# Shaping a minibinder against FliW

The starting design is a 63-residue minibinder with an N-terminal loop and two helices. Its target is the flagellar assembly factor FliW from Syntrophus.

Target sequence: MKISTTRFGMIEISESDIILMRRGILGFEESKKYALLYQDVKNPFLWFQSLDDGATAFVVIDPFLLQPYYQPELNDDTLEKLEIDNPEDVALMVIVSIRSNPVLLTANLRAPIVINAAKKKACQVVLEDSRFPIRYDILKNREFLLGGHCYEISATAP

Starting design: MINEEDLTEEVLIELMKQLIDAYKEFIKENPDSGEEAEEFFEGIVSIFQFLLDLYLEKKRRNQ

Backbone model:
């Protein structure tokens, strides 16, 4: 599949790398098909690129890199929608934002994108538990800044 | 989606200062950490480059 994107120009995505959203990203529910893209293997940030709208992409990061014990409880509806049979197939991504008042680089740990890596199906889930911050300050995490990045789902170079 | 209205030169400089401050604090707390200090610095550089690339792309699109 070939698509023109605002940030990466023309990209080619294998059908096996297409992620289908079963419950879309809030405010972008019309975008159903996505791909995970990287530009530098040392860069912990990935792009979650819409394949339905080349101008739509989100910066994402594996929340485990920020909180090694990040284990949100997924309800039965989410498990059923994503056809999750094996916990090892679950990958999590959280959307990264830049804020200006105060100036922060944030991750939304309250609303992860839950991905069945085997079946390439995903949902954005809003967690009820207030332990999960909406505006997690990435740059105050010393262990994250030290490095050592590991991803559970493959990403494509554009 | 990154909010491009918020990614100004002033915001970028402040984020870069936060990265530099984190490095300085790591060095103060770990003065004999040679190899770990290099790994920390490489992590800082990666994030630094990511933020700079975002800013430069925004600036290019707004010209």
């Amino acid at each position: 599949m070939k698509i023109s994107t605002t940030r990466f120009g023309m990209i080619e995505i294998s059908e096996s790398d297409i992620i289908l959203m079963r419950r879309g990203i809030l405010g972008f529910e019309e975008s159903k098909k996505y791909a995970l893209l990287y530009q530098d293997v040392k860069n912990p940030f990935l792009w979650f690129q819409s394949l339905d709208d080349g101008a739509t992409a989100f910066v994402v990061i594996d929340p485990f890199l920020l909180q090694p014990y990040y284990q949100p409880e997924l309800n039965d509806d989410t498990l059923e929608k994503l056809e999750i049979d094996n916990p090892e197939d679950v990958a999590l991504m959280v959307i990264v934002s830049i804020r200006s008042n105060p100036v922060l680089l944030t991750a939304n740990l309250r609303a992860p994108i839950v991905i069945n890596a085997a079946k390439k199906k995903a949902c954005q889930v809003v967690l009820e538990d207030s332990r999960f911050p909406i505006r997690y300050d990435i740059l105050k995490n010393r262990e994250f800044l030290l490095g050592g990045h590991c991803y559970e789902i493959s990403a494509t170079a554009p | 989606m990154i909010n491009e209205e918020d990614l100004t030169e002033e915001v970028l400089i402040e984020l870069m200062k936060q990265l530099i401050d984190a490095y300085k604090e790591f060095i103060k707390e770990n003065p004999d950490s040679g190899e770990e200090a290099e790994e920390f610095f490489e992590g800082i550089v990666s994030i630094f480059q990511f933020l700079l690339d975002l800013y430069l792309e925004k600036k290019r699109r707004n010209q």

The binder's loop lies against the target's F28, F58, I98 and S100. Helix 1 runs past the target's V103 and L139, while helix 2 covers a largely hydrophobic surface that includes F45, W47, V59, L145 and L146. All structures and binding effects described here are computational predictions, not measurements.

Each variant is compared with the parent sequence, the best design up to that point. Mutated positions always belong to the binder.

## The helices and the N-terminal loop

The variant with Q to M at position 18 and S to A at position 46 is predicted to bind the target less well. Q18 hydrogen bonds to the target backbone at V103, and S46 does so at K42. Neither replacement has a polar side chain to continue this. M18 does reach the target's L139, but that contact apparently does not repay the lost bonds.

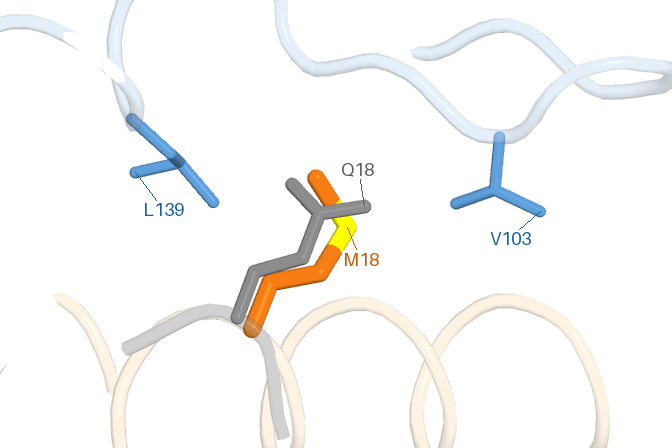
Q to M at position 18 near the target's V103 and L139, with the old side chain in gray, the new in orange and target residues in blue. In every panel, a dashed line is a polar contact in that particular model; the description keeps to bonds found in a majority of the models.

When M to V at position 1, I to M at position 44 and L to K at position 54 enter the parent sequence, predicted binding is greatly weakened. No reliable pose emerges. In the parent, M1 rests on the target's F28 and F58, L54 on W47, and I44 only grazes L145. Shortening M1 or putting a charge beside the tryptophan could each be costly.

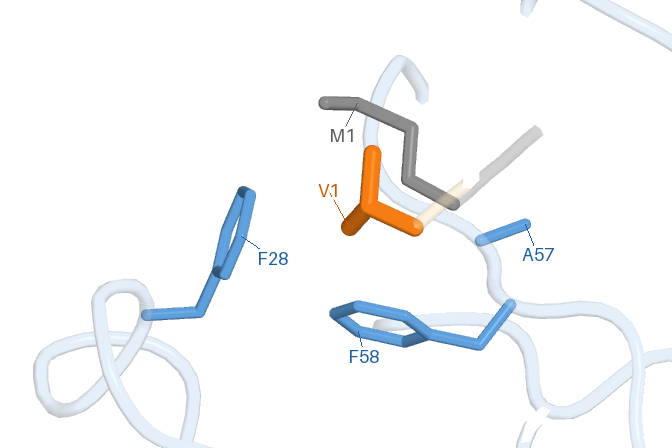
M to V at position 1, with the target's F28, A57 and F58.

Together, I to V at position 2, L to R at position 7 and L to A at position 15 sharply weaken predicted binding. Again the binder cannot be placed with confidence. I2 makes only marginal contact, but L7 covers the target's I98, and L15 its V103 and L104. Exchanging these leucines for a charge and a methyl group plausibly strips away useful hydrophobic surface.

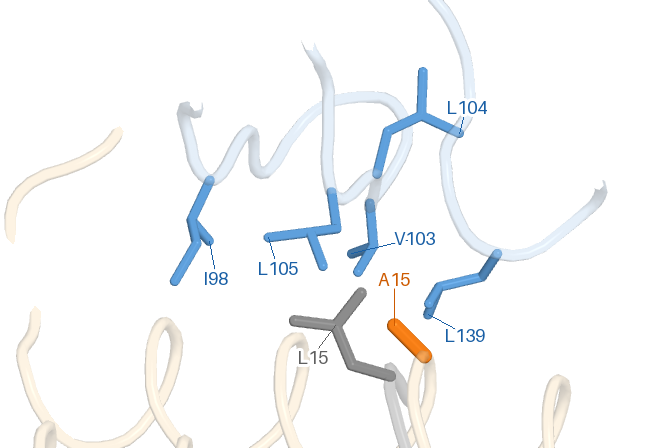
L to A at position 15, overlaid on the parent's pose with the target's I98, V103, L104, L105 and L139.

With Q to I at position 18, L to G at position 19 and F to K at position 40, the modelled interface is likely worse than the parent's. I18 trades the backbone hydrogen bond for contact with the target's L139, which G19 no longer reaches. Where F40 spans the target's R142, L145 and L146, lysine keeps only L146. Glycine may also destabilize helix 1.

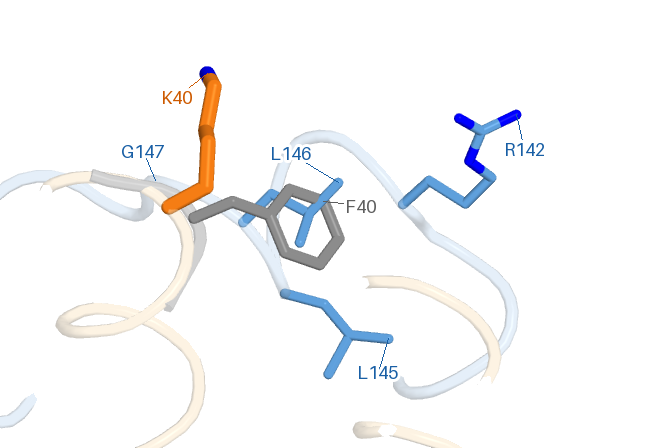
F to K at position 40, with the target's R142, L145, L146 and G147.

Changing E to M at position 14 and L to M at position 19 makes predicted binding essentially no different. M14 still touches the target's V103 and M19 its L139, so flexible methionine seems an adequate substitute at both sites. A new salt bridge from the binder's E57 to the target's R7 brings no net gain, and the parent stays.

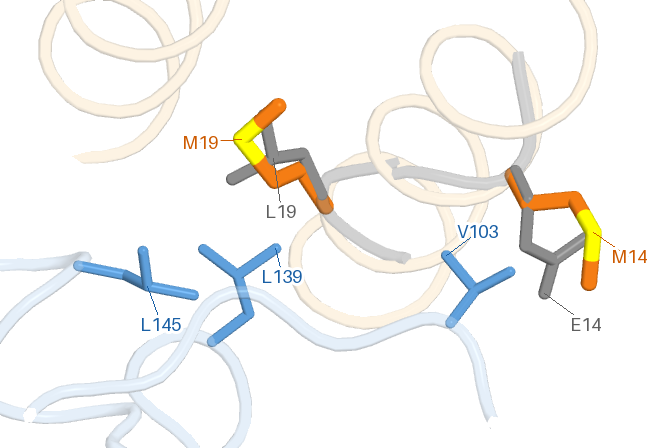
L to M at position 19 and E to M at position 14, with the target's V103, L139 and L145.

Assessed computationally, I to F at position 2, D to E at position 6 and E to D at position 25 look like an upgrade. Whereas I2 merely brushes the target, F2 nestles among its W47, V59, V96 and I98 and forms a backbone-to-backbone hydrogen bond with A57. E6 retains the bond to the target's S100 and reaches I98, whose backbone now also bonds to the binder's N3. D25 gives up a faint contact with the target's R142.

An aromatic ring filling a hydrophobic hollow is the most persuasive explanation, although it is not tested alone. All three mutations enter the parent sequence.

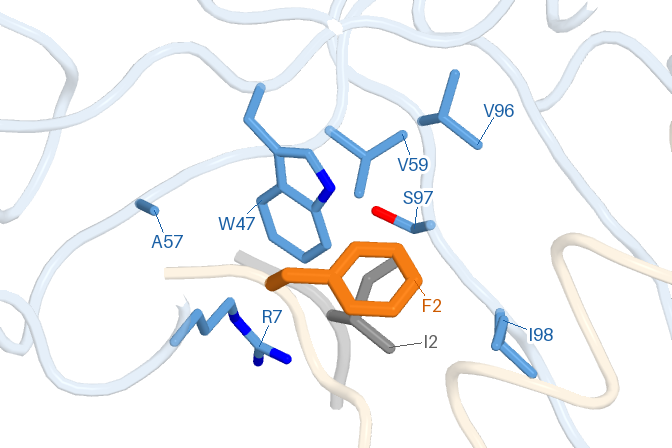
I to F at position 2, with the target's W47, A57, V59, V96 and I98.

## Helix 2 and the first residue

The variant with F to L at position 26, I to R at position 44 and L to Y at position 54 is expected to bind far worse. Its pose is uncertain. F26 and I44 only skim the target, so their replacements may instead disturb packing between the binder's helices. Tyrosine could also crowd the target's W47, where L54 sits.

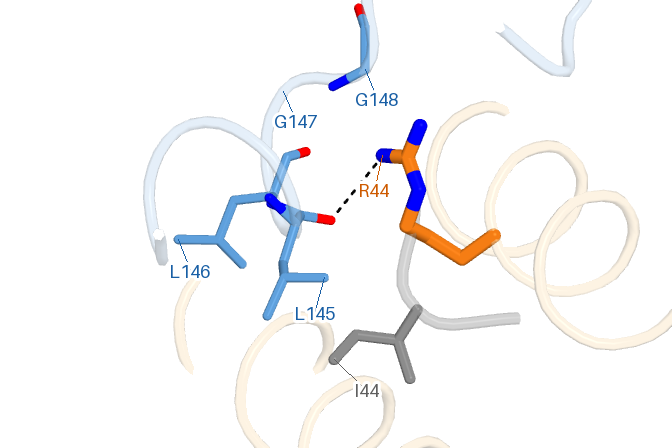
I to R at position 44, with the target's L145, L146, G147 and G148.

When M to S at position 1, F to W at position 40 and S to Y at position 46 are introduced, predicted binding is weakened. S1 stays beside the target's F28 and bonds to the backbone of A55. W40 bonds to the target backbone at R142 but leaves L145 and L146, while Y46 leans on the target's K42 without serine's hydrogen bond. The new bonds apparently do not offset these losses.

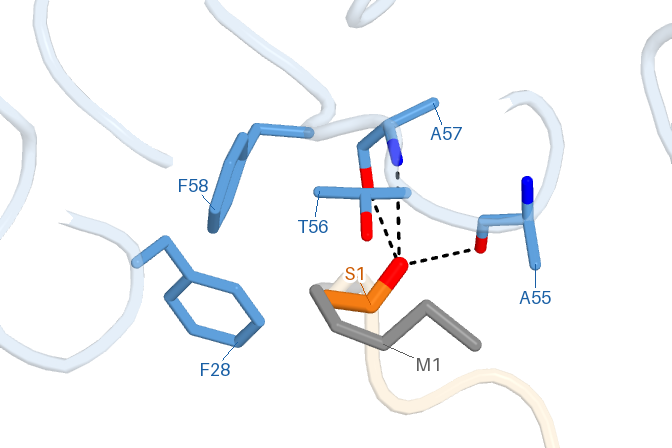
M to S at position 1, with the target's F28, A55, T56, A57 and F58.

Combining E to K at position 39, L to V at position 51 and L to M at position 54 greatly weakens modelled binding. The local changes are modest: positions 39 and 51 remain at the fringe of contact, and M54 still meets the target's W47. Elsewhere, F2 loses that tryptophan as F50 gains it, and L15 leaves the target's V103. This suggests a shift in seating, but hardly explains so large a drop.

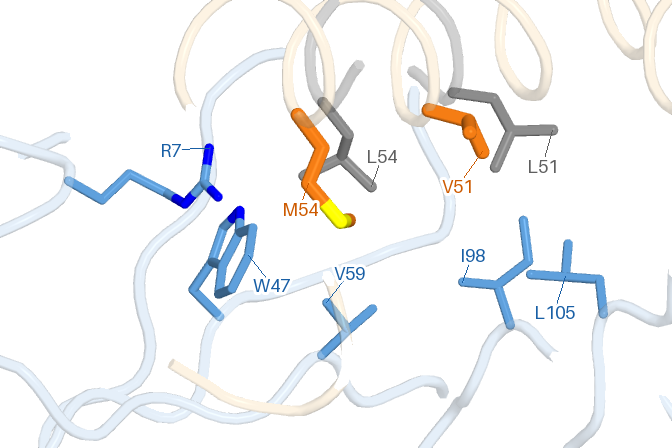
L to M at position 54 and L to V at position 51, with the target's W47, V59, I98 and L105.

For M to Q at position 1 and F to L at position 40, the computed interface is likely poorer than the parent's. Q1 remains against the target's F28, though with a more polar side chain. L40 keeps the target's L145 and L146 but not R142, and S46 loses its backbone partner at the target's K42. Which mutation is responsible is unresolved.

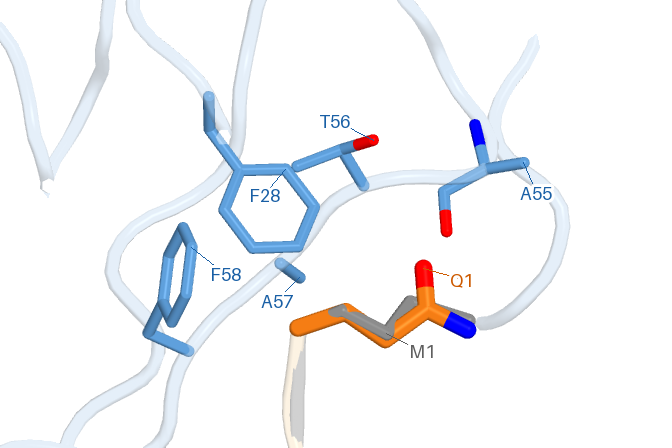
M to Q at position 1, with the target's F28, A55, T56, A57 and F58.

Changing M to I at position 1, F to V at position 26 and E to Q at position 36 makes predicted binding much weaker. I1 still meets the target's F28, V26 settles against L146, and Q36 remains peripheral. F40 loses the target's R142, but the contacts otherwise explain little. Both replacements of F26 accompany large losses, hinting that its ring supports the binder's fold.

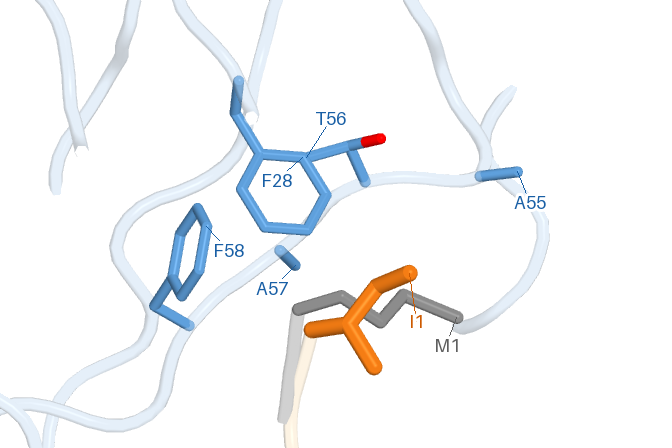
M to I at position 1, with the target's F28, A55, T56, A57 and F58.

## Around the target's F45 and L139

In the model, E to V at position 14, E to P at position 39 and F to L at position 50 look like a downgrade. V14 maintains contact with the target's V103, but the smaller L50 keeps F45 and V59 while losing N43. P39 makes no lasting contact, and proline may distort helix 2. Consistent with that, F40 leaves the target's L146 and S46 loses its hydrogen bond.

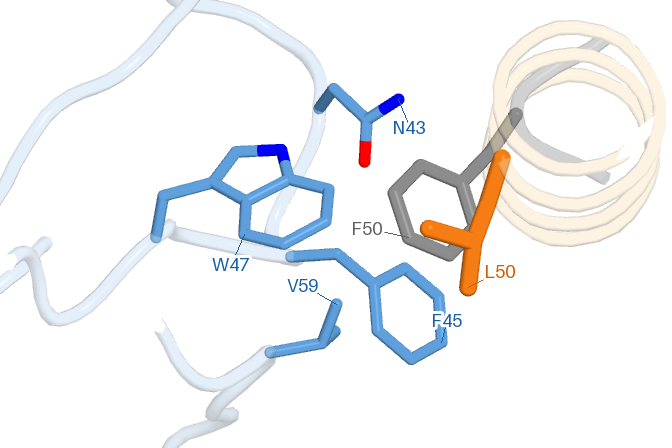
F to L at position 50, with the target's N43, F45, W47 and V59.

The variant with E to Q at position 4, A to W at position 22 and F to S at position 50 is predicted to bind far worse. No dependable complex is found. Q4 cannot reproduce the salt bridge to the target's R7, and serine would leave much of the surface around its F45 and V59 uncovered. A rigid tryptophan may also fit poorly where A22 grazes the target's L145.

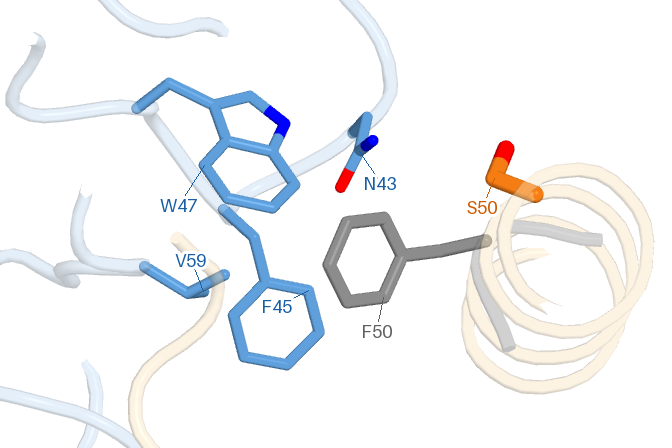
F to S at position 50, overlaid on the parent's pose with the target's N43, F45, W47 and V59.

When V to L at position 11 and F to I at position 50 are introduced, expected binding falls steeply. The pose is again unresolved. Both changes preserve hydrophobicity, which points to shape: leucine may crowd the target's S100 and V103, while branched isoleucine cannot present a flat ring to its F45.

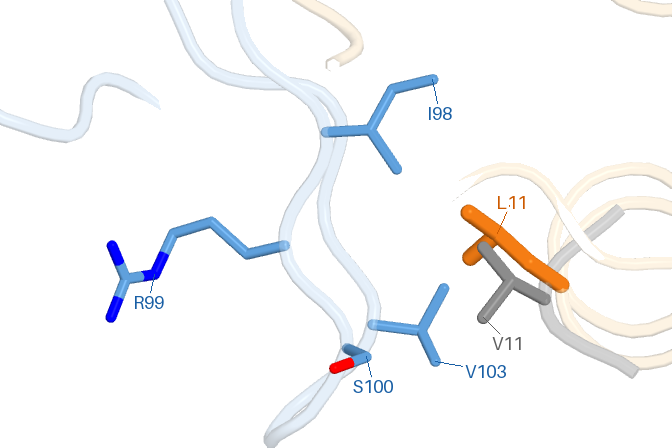
V to L at position 11, overlaid on the parent's pose with the target's I98, R99, S100 and V103.

Together, A to R at position 22 and L to F at position 51 improve predicted binding. Both original residues make only glancing contact. R22 now lies along the target's L139 and K140 and hydrogen bonds to their backbone, as suits a long side chain with a donor-rich tip. F51 extends the hydrophobic interface onto the target's F45 and L105.

Elsewhere, S46 gains a backbone hydrogen bond with the target's N43, and V11 takes over from L7 against its I98. Either mutation could drive the gain, and both join the parent sequence.

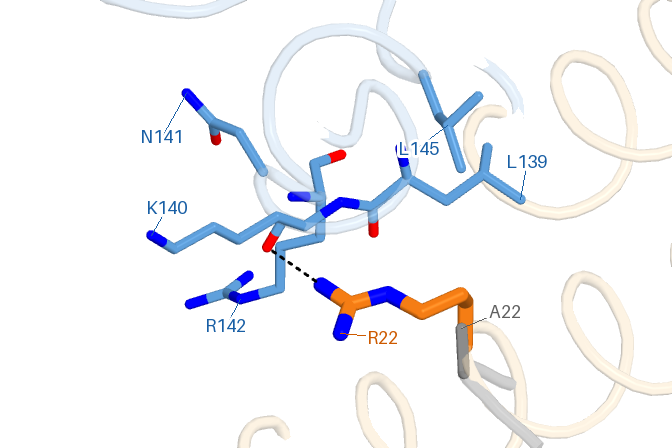
A to R at position 22, with the target's L139, K140, N141, R142 and L145.

With I to T at position 44 and F to Y at position 50, the predicted interface is likely worse than the parent's. T44 remains marginal. Y50 hydrogen bonds to the target's W47 but loses the close packing that phenylalanine has with W47 and V59. Hydrogen bonds from the binder's N3 and S46 also disappear. Accommodating the hydroxyl may cost more than it returns.

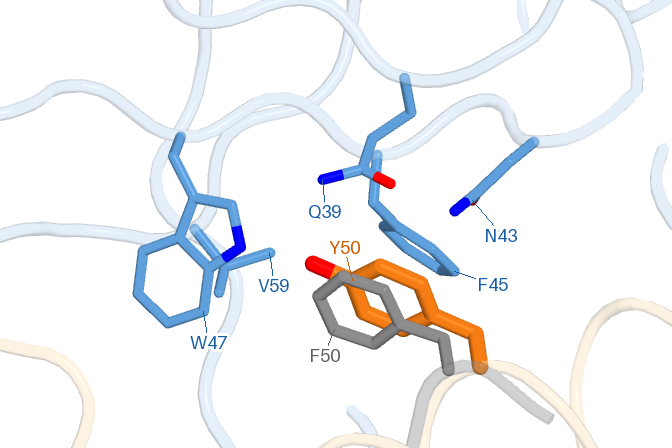
F to Y at position 50, with the target's Q39, N43, F45, W47 and V59.

## Side-chain size along both helices

Changing L to A at position 19, F to L at position 40 and F to L at position 51 makes computed binding much weaker. A19 no longer reaches the target's L139, L51 withdraws from F45 and L105, and L40 retains only L145. The binder's L7 and L15 regain earlier contacts, but shrinking side chains in several places at once probably removes too much buried surface.

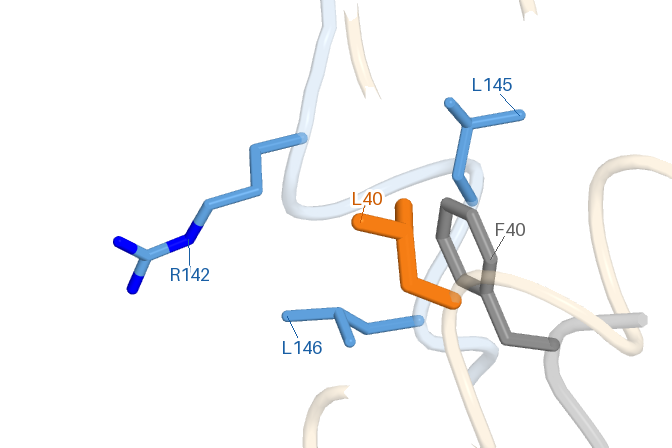
F to L at position 40, with the target's R142, L145 and L146.

Evaluated computationally, E to K at position 36, F to L at position 40 and L to A at position 54 look like an upgrade. K36 stays at the edge of the target's L146. L40 keeps L145 and L146 while releasing R142, and A54 largely withdraws from the target's R7 and W47. The contacts do not explain the gain, though relief of crowding is possible. Leucine at position 40 also appears in poorer variants, so its own effect remains unknown. All three mutations are retained.

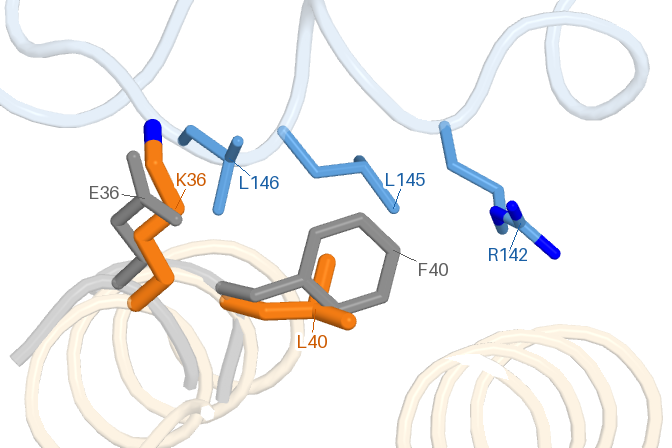
F to L at position 40 and E to K at position 36, with the target's R142, L145 and L146.

## What FliW wants from a binder

This last variant is the best overall, with a confidently modelled interface and predicted binding far better than the starting design's.

Final design: MFNEEELTEEVLIELMKQLIDRYKDFIKENPDSGEKAEELFEGIVSIFQFFLDAYLEKKRRNQ

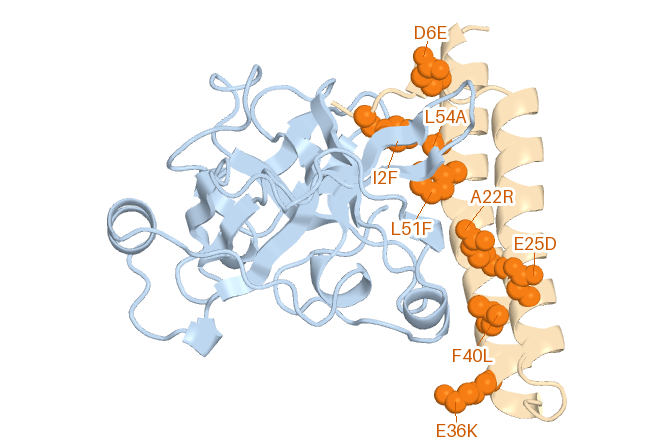
The final complex, with the target in pale blue, the binder in pale orange and side chains that differ from the start as orange spheres.

The predictions favor phenylalanine at binder positions 2, 50 and 51, covering the target's F45, W47, V59, I98 and L105. Hydrophobic side chains extend this core: M1 against the target's F28 and F58, V11 against I98 and V103, leucine or methionine at 19 against L139, I47 against F45 and F144, and L40 against L145 and L146.

Around the core, the models favor polar groups with definite partners. The binder's Q18, R22 and S46 hydrogen bond at the target's V103, L139 and N43, and E6 at its S100. The binder's E4 and E29 form salt bridges with the target's R7 and R142.

The predictions argue against replacing M1, F26 or F50, sacrificing the hydrogen bonds at 18 and 46, cutting position 19 down to alanine or glycine, or putting proline in helix 2. At position 54, alanine accompanies a gain, whereas lysine, tyrosine and methionine accompany large losses. Because every variant combines mutations, these preferences remain inferences.